Design review of an antibody Fv against a phosphate ABC transporter permease

The starting design is a 233-residue antibody Fv set against loops and neighbouring helix and strand surfaces of a phosphate ABC transporter permease from Gammaproteobacteria, possibly a single domain of it. Nothing here is assayed; all structures and effects on binding are computed predictions.

Target: MIRIEKELTIINKLGLHARAATELVKLATSFSADILVQKDGKSVSANSVLGLMMLEGSQNKQVKVVCEGDDAEAAMEAIEALFSARFNEDE

Starting design: VH: QVQLVQSGAEVKKPGASVKVSCKGSGYTFTDGSIHWVRQAPGQRLEWIGEIELPYRVKKYNQKFKGRVTLTVDISASTAYMELSSLRSEDTAVYYCARGLFGYYFNGIDIWGQGTLVTVSS VL: DVVMTQSPLSLPVTPGEPASISCRSSQSLLSILGTNKLNWYLQKPGQSPQLLIYGASNRASGVPDRFSGSGSGTDFTLKISRVEAEDVGVYYCMQYWSAPLTFGQGTKVEIK

This is the structural model for those sequences.
Amino acid sequence: MIRIEKELTIINKLGLHARAATELVKLATSFSADILVQKDGKSVSANSVLGLMMLEGSQNKQVKVVCEGDDAEAAMEAIEALFSARFNEDE
Amino acid sequence: QVQLVQSGAEVKKPGASVKVSCKGSGYTFTDGSIHWVRQAPGQRLEWIGEIELPYRVKKYNQKFKGRVTLTVDISASTAYMELSSLRSEDTAVYYCARGLFGYYFNGIDIWGQGTLVTVSS
Amino acid sequence: DVVMTQSPLSLPVTPGEPASISCRSSQSLLSILGTNKLNWYLQKPGQSPQLLIYGASNRASGVPDRFSGSGSGTDFTLKISRVEAEDVGVYYCMQYWSAPLTFGQGTKVEIK
């Protein structure tokens, strides 16, 4: 059982809007680890599009991502890559 | 109509290897994982390992350390489990099973029909 | 490894009577999401296991409402309110808290 926490910056222009949240949910459901995303005292499952959108993550805001499970390293690496790729958006 | 269909029964000698296939249909094969579980006669179910898709994250039961290889052919929607250095105690029915990781459901839901592997001298 | 312990291991029942199966884990299965990483499976004679209950208390699709799961942490229970002939087989609890995934010994339910 492995637990990894990192703060990640939202760098895409539109932030954690419906499409970006859906991309994160798709990625998160590829791993067995439990994944939480936290911002401003709120904590939501990365498997909930609505929960992710309620964080109101705009460009340049930070979220704390928590991965807990045997594949937590692989999950965090994939999440970091998605954030760095601007959720596959051009800007 | 979600199905996992496994290859047929195998008879092997000690020291040989066996490779069991597991073909999925009726769902997007990269949505989730494939587990492998065996059941020796009269014994409880024993987990062998898992391969998560699409990232191919592999997890193995340390009991089988170094003897098990899990692979997939995504284009054929087929997973494989290879067990080497077979012993008589490896005689069992080997199952593949689909794992899903969702907000509302999580775990193993669909099992293949099983593949009997008999190891005898 | 997380050890799963079932009781009883053999459970003869009269049709129409209730059945109750206990499963205990060697550690808590409660996740940071507030869910219990425990499933129940039925293996009918000559068949592959089938999912009955996931997350300790949720019935899988198509499972009759006479099956119910309860418990949290380390102690879990599967109940069949009125056993029918098609319910015979071996019932397993399984934890998916951590690899290796582990099963209980099984509880053989049969008609007496």
């Amino acid at each position: 059982m492995i637990r990894i926490e990192k703060e990640l910056t939202i760098i895409n222009k539109l932030g954690l809007h419906a499409r970006a949240a859906t991309e994160l949910v798709k990625l998160a459901t590829s791993f067995s680890a439990d994944i939480l995303v936290q911002k401003d005292g709120k904590s939501v499952s990365a498997n909930s599009v609505l929960g992710l959108m309620m964080l109101e993550g705009s460009q340049n805001k930070q979220v704390k991502v928590v991965c807990e499970g045997d594949d937590a390293e692989a999950a965090m690496e994939a999440i970091e890559a998605l954030f760095s790729a601007r959720f596959n958006e051009d800007e | 109509q979600v199905q996992l269909v496994q290859s047929g029964a195998e008879v092997k000698k000690p020291g040989a290897s066996v490779k069991v296939s597991c073909k999925g249909s009726g769902y997007t094969f990269t949505d989730g994982s494939i587990h492998w579980v065996r059941q020796a006669p009269g014994q409880r179910l024993e987990w062998i390992g898992e391969i998560e898709l699409p990232y191919r994250v592999k997890k193995y039961n340390q009991k089988f350390k170094g003897r098990v290889t899990l692979t997939v052919d995504i284009s054929a929607s087929t997973a494989y489990m290879e067990l080497s250095s077979l012993r008589s105690e490896d005689t069992a029915v080997y199952y593949c099973a689909r794992g899903l990781f969702g907000y509302y459901f999580n775990g193993i839901d669909i099992w293949g029909q099983g593949t009997l592997v008999t190891v005898s001298s | 490894d997380v050890v799963m312990t079932q009781s009883p291991l053999s459970l003869p029942v009269t049709p129409g009577e209730p059945a109750s199966i206990s499963c205990r884990s060697s550690q808590s299965l409660l996740s940071i999401l507030g869910t219990n990483k425990l499933n129940w499976y039925l293996q009918k004679p000559g068949q592959s296991p089938q999912l009955l209950i996931y997350g300790a208390s949720n019935r899988a699709s198509g499972v009759p409402d006479r099956f119910s799961g309860s418990g949290s942490g380390t102690d879990f229970t599967l109940k069949i309110s009125r056993v029918e002939a098609e319910d015979v087989g071996v019932y397993y609890c399984m934890q998916y808290w951590s690899a290796p995934l582990t099963f209980g010994q099984g509880t053989k339910v049969e008609i007496k």

Numbering is sequential along each chain. Binder residues are marked heavy or light; all others belong to the target. Heavy CDR2 and CDR3 gather around target Thr29 to Ser32, with CDR3 also reaching Asn47. Light CDR1 covers the target strand carrying Asp34 and Leu36, while light CDR3 meets Met1 and Asp70.

1. Heavy P54L replaces a proline that grazes target Ser30, and light K37Q replaces a lysine salt-bridged to Asp34. The predicted binding verdict is strongly unfavorable. The candidate cannot be placed reliably. Neutral glutamine cannot keep the charge pair, a plausible cost, though losing proline's rigidity may also matter.

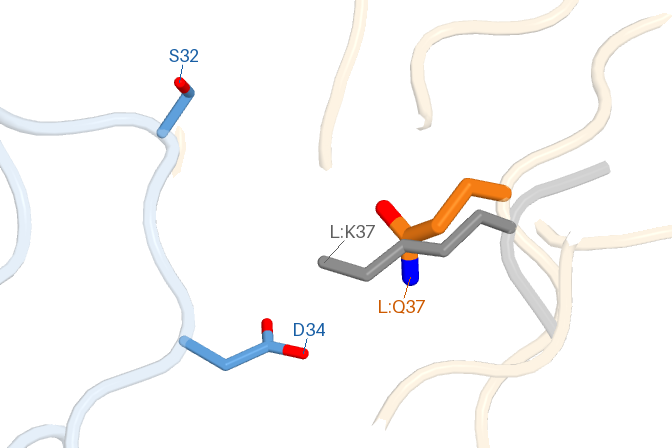
Light K37Q near target Ser32 and Asp34, with the old side chain gray, the new one orange and target residues blue. Here and below, any dashes link polar atoms that lie close in one sampled model; the discussion ignores those that don't recur across predictions.

2. Heavy P54A comes with light S98D, where serine only brushes target Met1 and Asp70. Judged against the current lead, the pair confers essentially no change in predicted binding and is not kept. Heavy Ala54 skims Ser30 as proline does. Light Asp98 touches Met1 and hydrogen-bonds to its backbone, a gain that repulsion from nearby Asp70 may cancel.

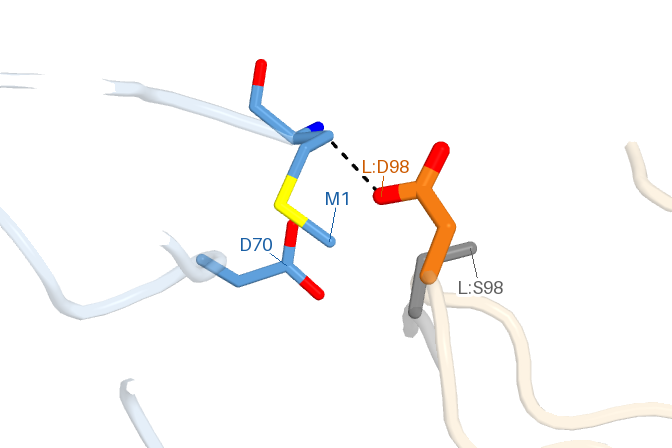
Light S98D beside target Met1 and Asp70.

3. Heavy L53N alters a leucine just touching target Ser30, and light I32R an isoleucine resting on Asp34, Leu36 and Glu68. With the current lead as baseline, they sharply lower predicted affinity. No dependable pose emerges. Despite the nearby acids, arginine may fit poorly against Leu36, or the leucine may support its own loop.

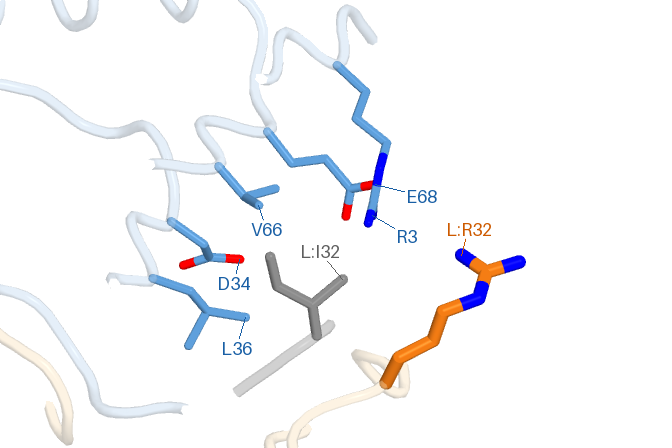
Light I32R laid onto the earlier design's pose, with target Arg3, Asp34, Leu36, Val66 and Glu68.

4. Heavy E52R reverses the charge of a glutamate that hydrogen-bonds to target Ser32 near Asp71; heavy F101R replaces a ring lying along Thr29 to Ser32. In the modelled complex, this candidate is affinity-reducing. Heavy Arg101 hydrogen-bonds to the backbone of Thr29 and Phe31, but heavy Arg52 merely touches Ser32, and heavy Tyr55 loses Phe31 and Ala78. The new bonds apparently do not repay these losses.

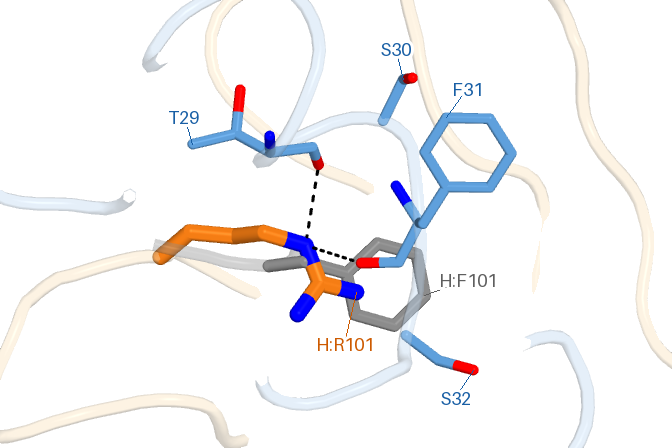
Heavy F101R along target Thr29, Ser30, Phe31 and Ser32.

5. Heavy P54N changes the proline beside target Ser30, and light L33F enlarges a leucine seated on Asp34 and Leu36. The computed outcome is a large loss of binding. Without a trustworthy pose, crowding by the ring and loosening of heavy CDR2 both remain possible causes.

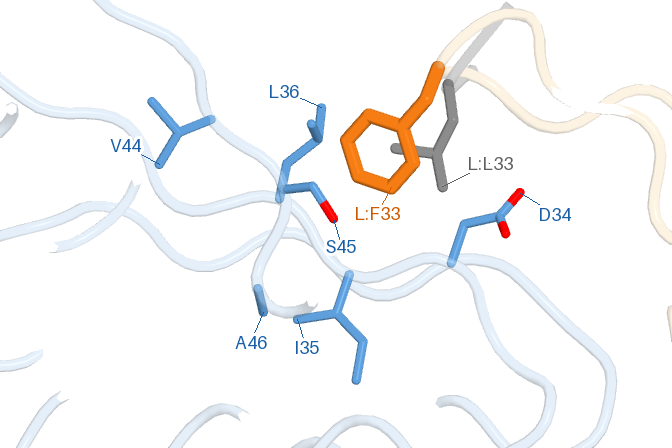
Light L33F near target Asp34, Leu36 and Ser45.

6. Heavy P54S, again beside target Ser30, accompanies light K37R at the salt bridge to Asp34. In this mutant, predicted target binding is greatly diminished. Its placement is uncertain. Arginine retains the positive charge, so either its bulkier tip or the missing proline may be responsible.

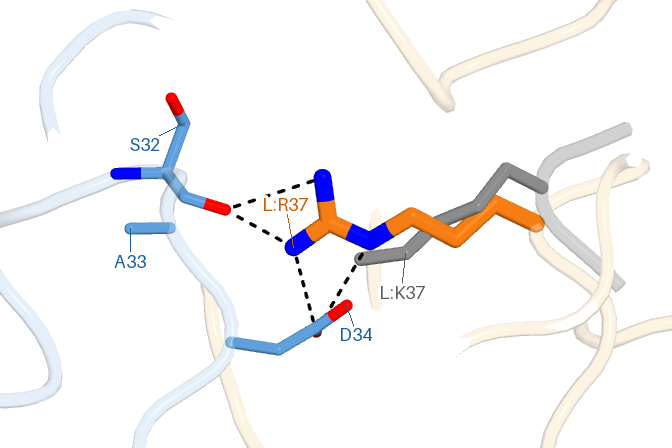
Light K37R with target Ser32, Ala33 and Asp34.

7. Heavy E52N shortens and neutralizes the hydrogen-bond partner of target Ser32, while heavy P54L replaces the proline skimming Ser30. For this pair, the computed binding verdict is very unfavorable. There are no reliable contacts to interpret, but two changes so close together could distort heavy CDR2.

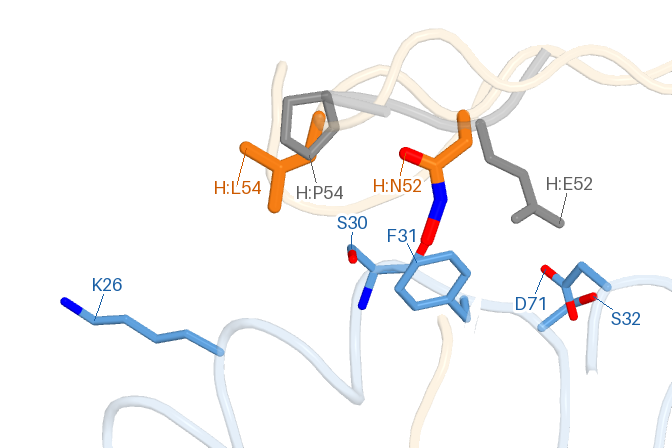
Heavy E52N and P54L near target Ser30, Phe31, Ser32 and Asp71.

8. Heavy L53N, at the marginal contact with target Ser30, joins light K37H, at the lysine paired with Asp34. Against the current lead, they confer much weaker predicted binding. No convincing pose is found. Histidine is shorter than lysine and mostly uncharged at neutral pH, so a lost salt bridge may contribute.

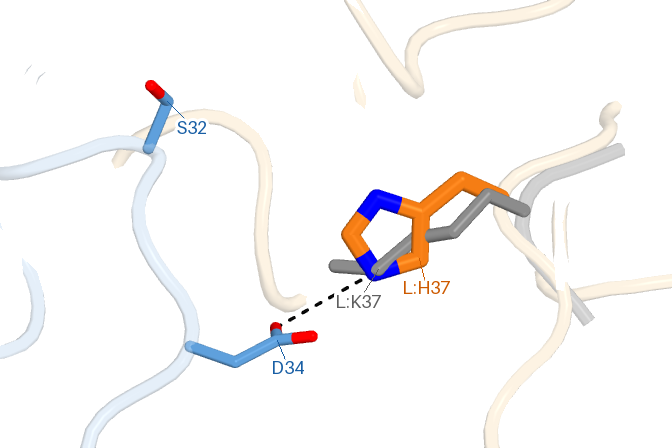
Light K37H beside target Ser32 and Asp34.

9. Heavy E52L removes the acid bonded to target Ser32, and heavy Y103E replaces a ring lying against Ser45, Asn47 and Ser48. Relative to the current lead, the changes lower modelled affinity steeply. The binding geometry is unresolved. Leucine cannot supply the side-chain hydrogen bond, although this pairing does not separate the two effects.

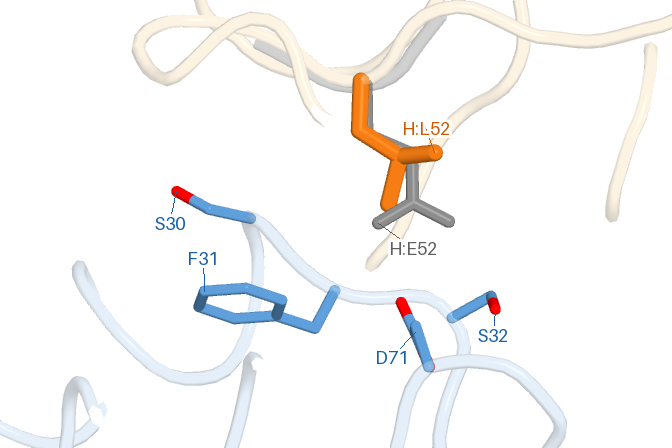
Heavy E52L laid onto the earlier design's pose, with target Ser30, Phe31, Ser32 and Asp71.

10. Heavy L53S shrinks the leucine bordering target Ser30, and light A99R enlarges an alanine linked to Asp70 by a backbone hydrogen bond. In complex, the candidate is predicted to be strongly affinity-reducing. It has no well-defined pose. Arginine might complement Asp70, but its bulk or the loss of leucine could outweigh that.

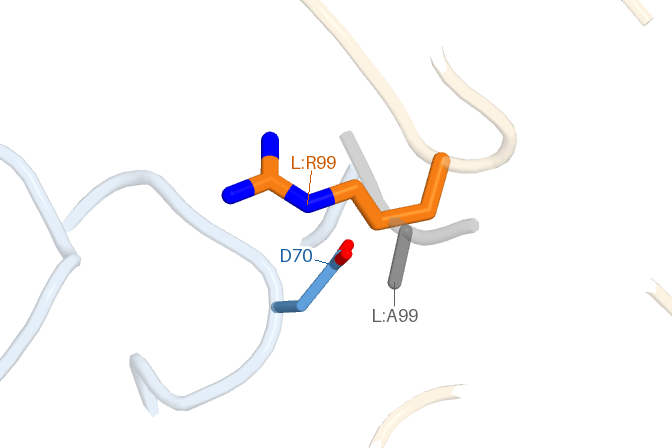
Light A99R next to target Asp70.

11. Heavy L53Y puts a ring where leucine grazes target Ser30, while heavy Y55V removes one that covers Ser30, Phe31 and Ala78. The expected outcome is a severe loss of binding. No credible placement results. Valine probably cannot span the same patch, and the added tyrosine may itself disturb the loop.

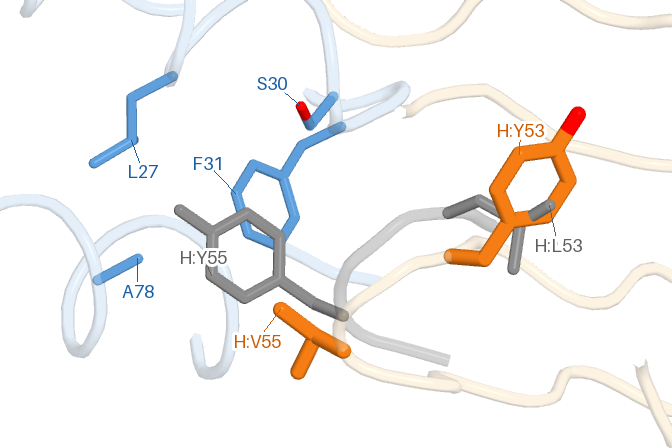
Heavy Y55V and L53Y laid onto the earlier design's pose, with target Leu27, Ser30, Phe31 and Ala78.

12. Heavy Y55T replaces that same tyrosine, and light W97I replaces a tryptophan resting on target Met1. This mutant's predicted binding is diminished. Heavy Thr55 retains only Phe31, while light Ile97 still meets Met1. Reduced aromatic surface is a likely cost, despite new packing of heavy Pro54 against Ser30 and heavy Lys59 against Asp70.

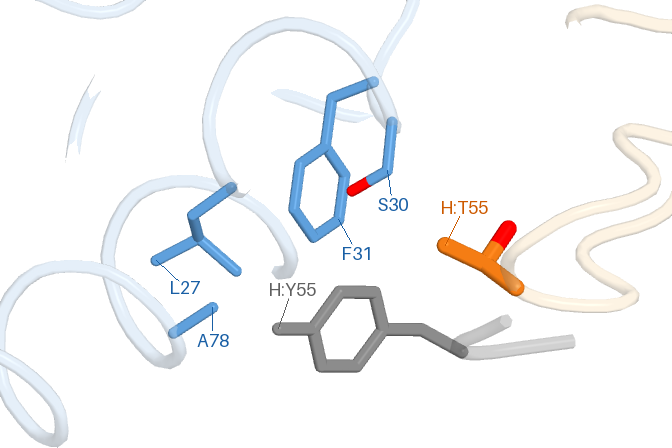
Heavy Y55T facing target Leu27, Ser30, Phe31 and Ala78.

13. Heavy Y103E, at the tyrosine against target Ser45, Asn47 and Ser48, now accompanies light W97Y, at the Met1 contact. The predicted binding verdict is favorable, and this candidate becomes the current lead. Heavy Glu103 gives up Ser45 but keeps Asn47 and Ser48, hydrogen-bonding to the latter. Light Tyr97 stays on Met1. A carboxylate may suit this polar loop, though either change could supply the gain.

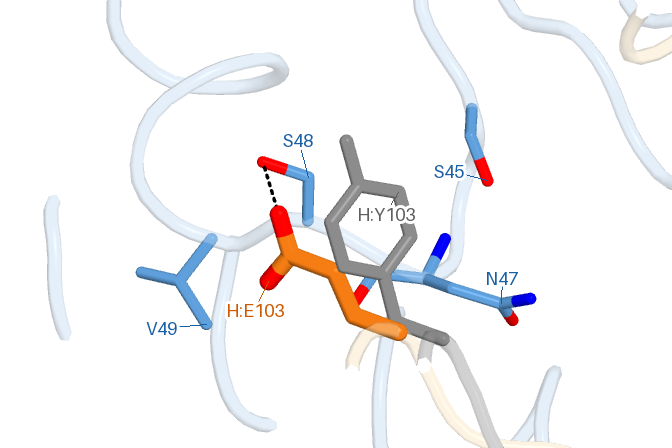
Heavy Y103E with target Ser45, Asn47, Ser48 and Val49.

14. Heavy E52L replaces the hydrogen-bond partner of target Ser32, and heavy F101H a ring that also rests on Ser32 in the current lead. Judged against that lead, the pair confers diminished predicted binding. Heavy Leu52 meets Ser30 and Phe31, heavy His101 meets Thr29 and Ser32, and heavy Lys59 gains a salt bridge to Asp71. However, the hydrogen bond disappears and heavy Tyr55 and heavy Val57 both leave Phe31, which probably costs more.

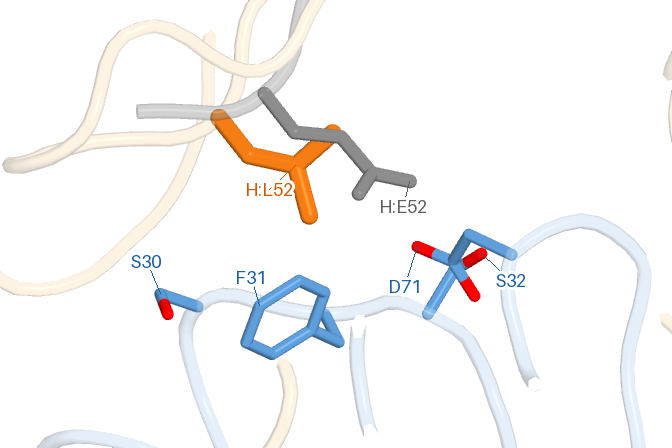
Heavy E52L near target Ser30, Phe31, Ser32 and Asp71.

15. Heavy V57I extends a valine touching target Phe31, and heavy K59L replaces a lysine hydrogen-bonded to Ser32. With the current lead as baseline, they raise predicted affinity, and both are carried forward. Heavy Ile57 keeps Phe31, heavy Leu59 lies against Asp70, and heavy Phe101 regains Thr29 and Ser30, while heavy Glu103 slips off Ser48. Fuller nonpolar packing may explain the result, but neither change is tested alone.

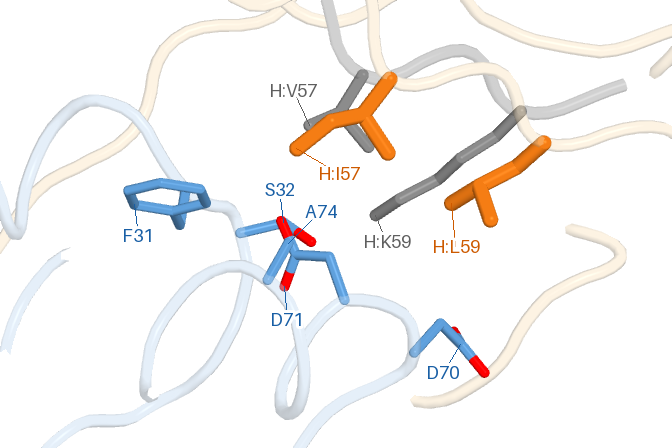
Heavy V57I and K59L with target Phe31, Ser32, Asp70, Asp71 and Ala74.

16. Heavy E52L again replaces the glutamate bonded to target Ser32, and heavy G102T adds a side chain where glycine brushes Thr29 and Asn47. For the modelled complex, the combination is affinity-reducing and is dropped. Heavy Leu52 touches Phe31 and Ser32, and heavy Thr102 remains peripheral. Heavy Glu103 recovers its bond to Ser48, but heavy Phe101 loses Ser30. The missing Ser32 hydrogen bond or reduced loop flexibility may be the cause.

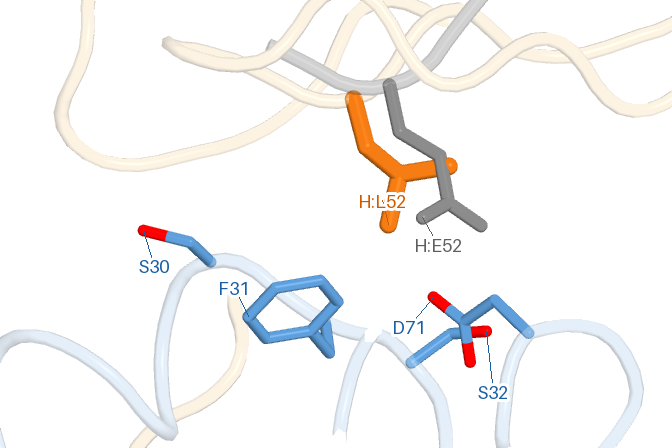
Heavy E52L shown with target Ser30, Phe31, Ser32 and Asp71.

The best design is candidate 15, carrying heavy V57I, K59L and Y103E with light W97Y. Its predicted binding is far better than the starting design's, and its interface is modelled with moderate confidence.

Final design: VH: QVQLVQSGAEVKKPGASVKVSCKGSGYTFTDGSIHWVRQAPGQRLEWIGEIELPYRIKLYNQKFKGRVTLTVDISASTAYMELSSLRSEDTAVYYCARGLFGEYFNGIDIWGQGTLVTVSS VL: DVVMTQSPLSLPVTPGEPASISCRSSQSLLSILGTNKLNWYLQKPGQSPQLLIYGASNRASGVPDRFSGSGSGTDFTLKISRVEAEDVGVYYCMQYYSAPLTFGQGTKVEIK

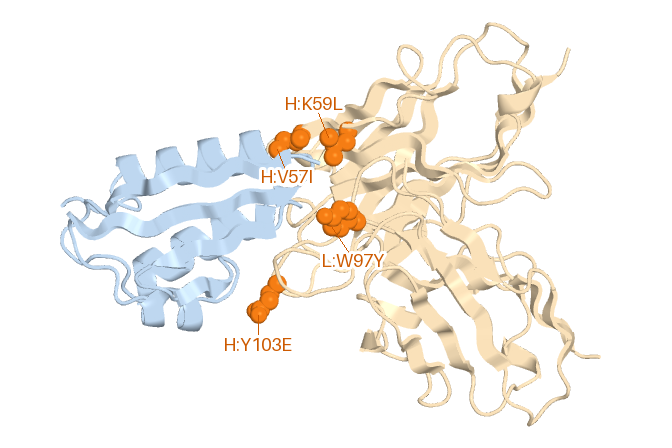
The whole final complex, with the target pale blue, the binder pale orange and side chains that differ from the start as orange spheres.

The predictions favor nonpolar cover over target Thr29 to Ser32, with aromatic heavy Tyr55 and heavy Phe101, aliphatic heavy Ile57 on Phe31, and heavy Leu59 alongside at Asp70. They also favor heavy Glu52 hydrogen-bonding to Ser32, despite the like charge of Asp71. On the target's strand face, the preferred arrangement is light Ile32 and light Leu33 over Leu36, with light Lys37 paired to Asp34. At the edges, heavy Glu103 sits by Asn47, light Tyr97 touches Met1 and hydrogen-bonds to Glu68, and small light Ala99 keeps a backbone hydrogen bond with Asp70.

Because every candidate carries two changes, single-position preferences remain inferences. With that limit, the predictions argue against replacing heavy Glu52 or light Lys37, shrinking heavy Tyr55, making heavy Phe101 polar, or adding bulk to light CDR1. Heavy Leu53 and heavy Pro54 also deserve caution despite their slight contact: apart from the one carrying heavy P54A, every candidate that alters either is predicted to bind far worse.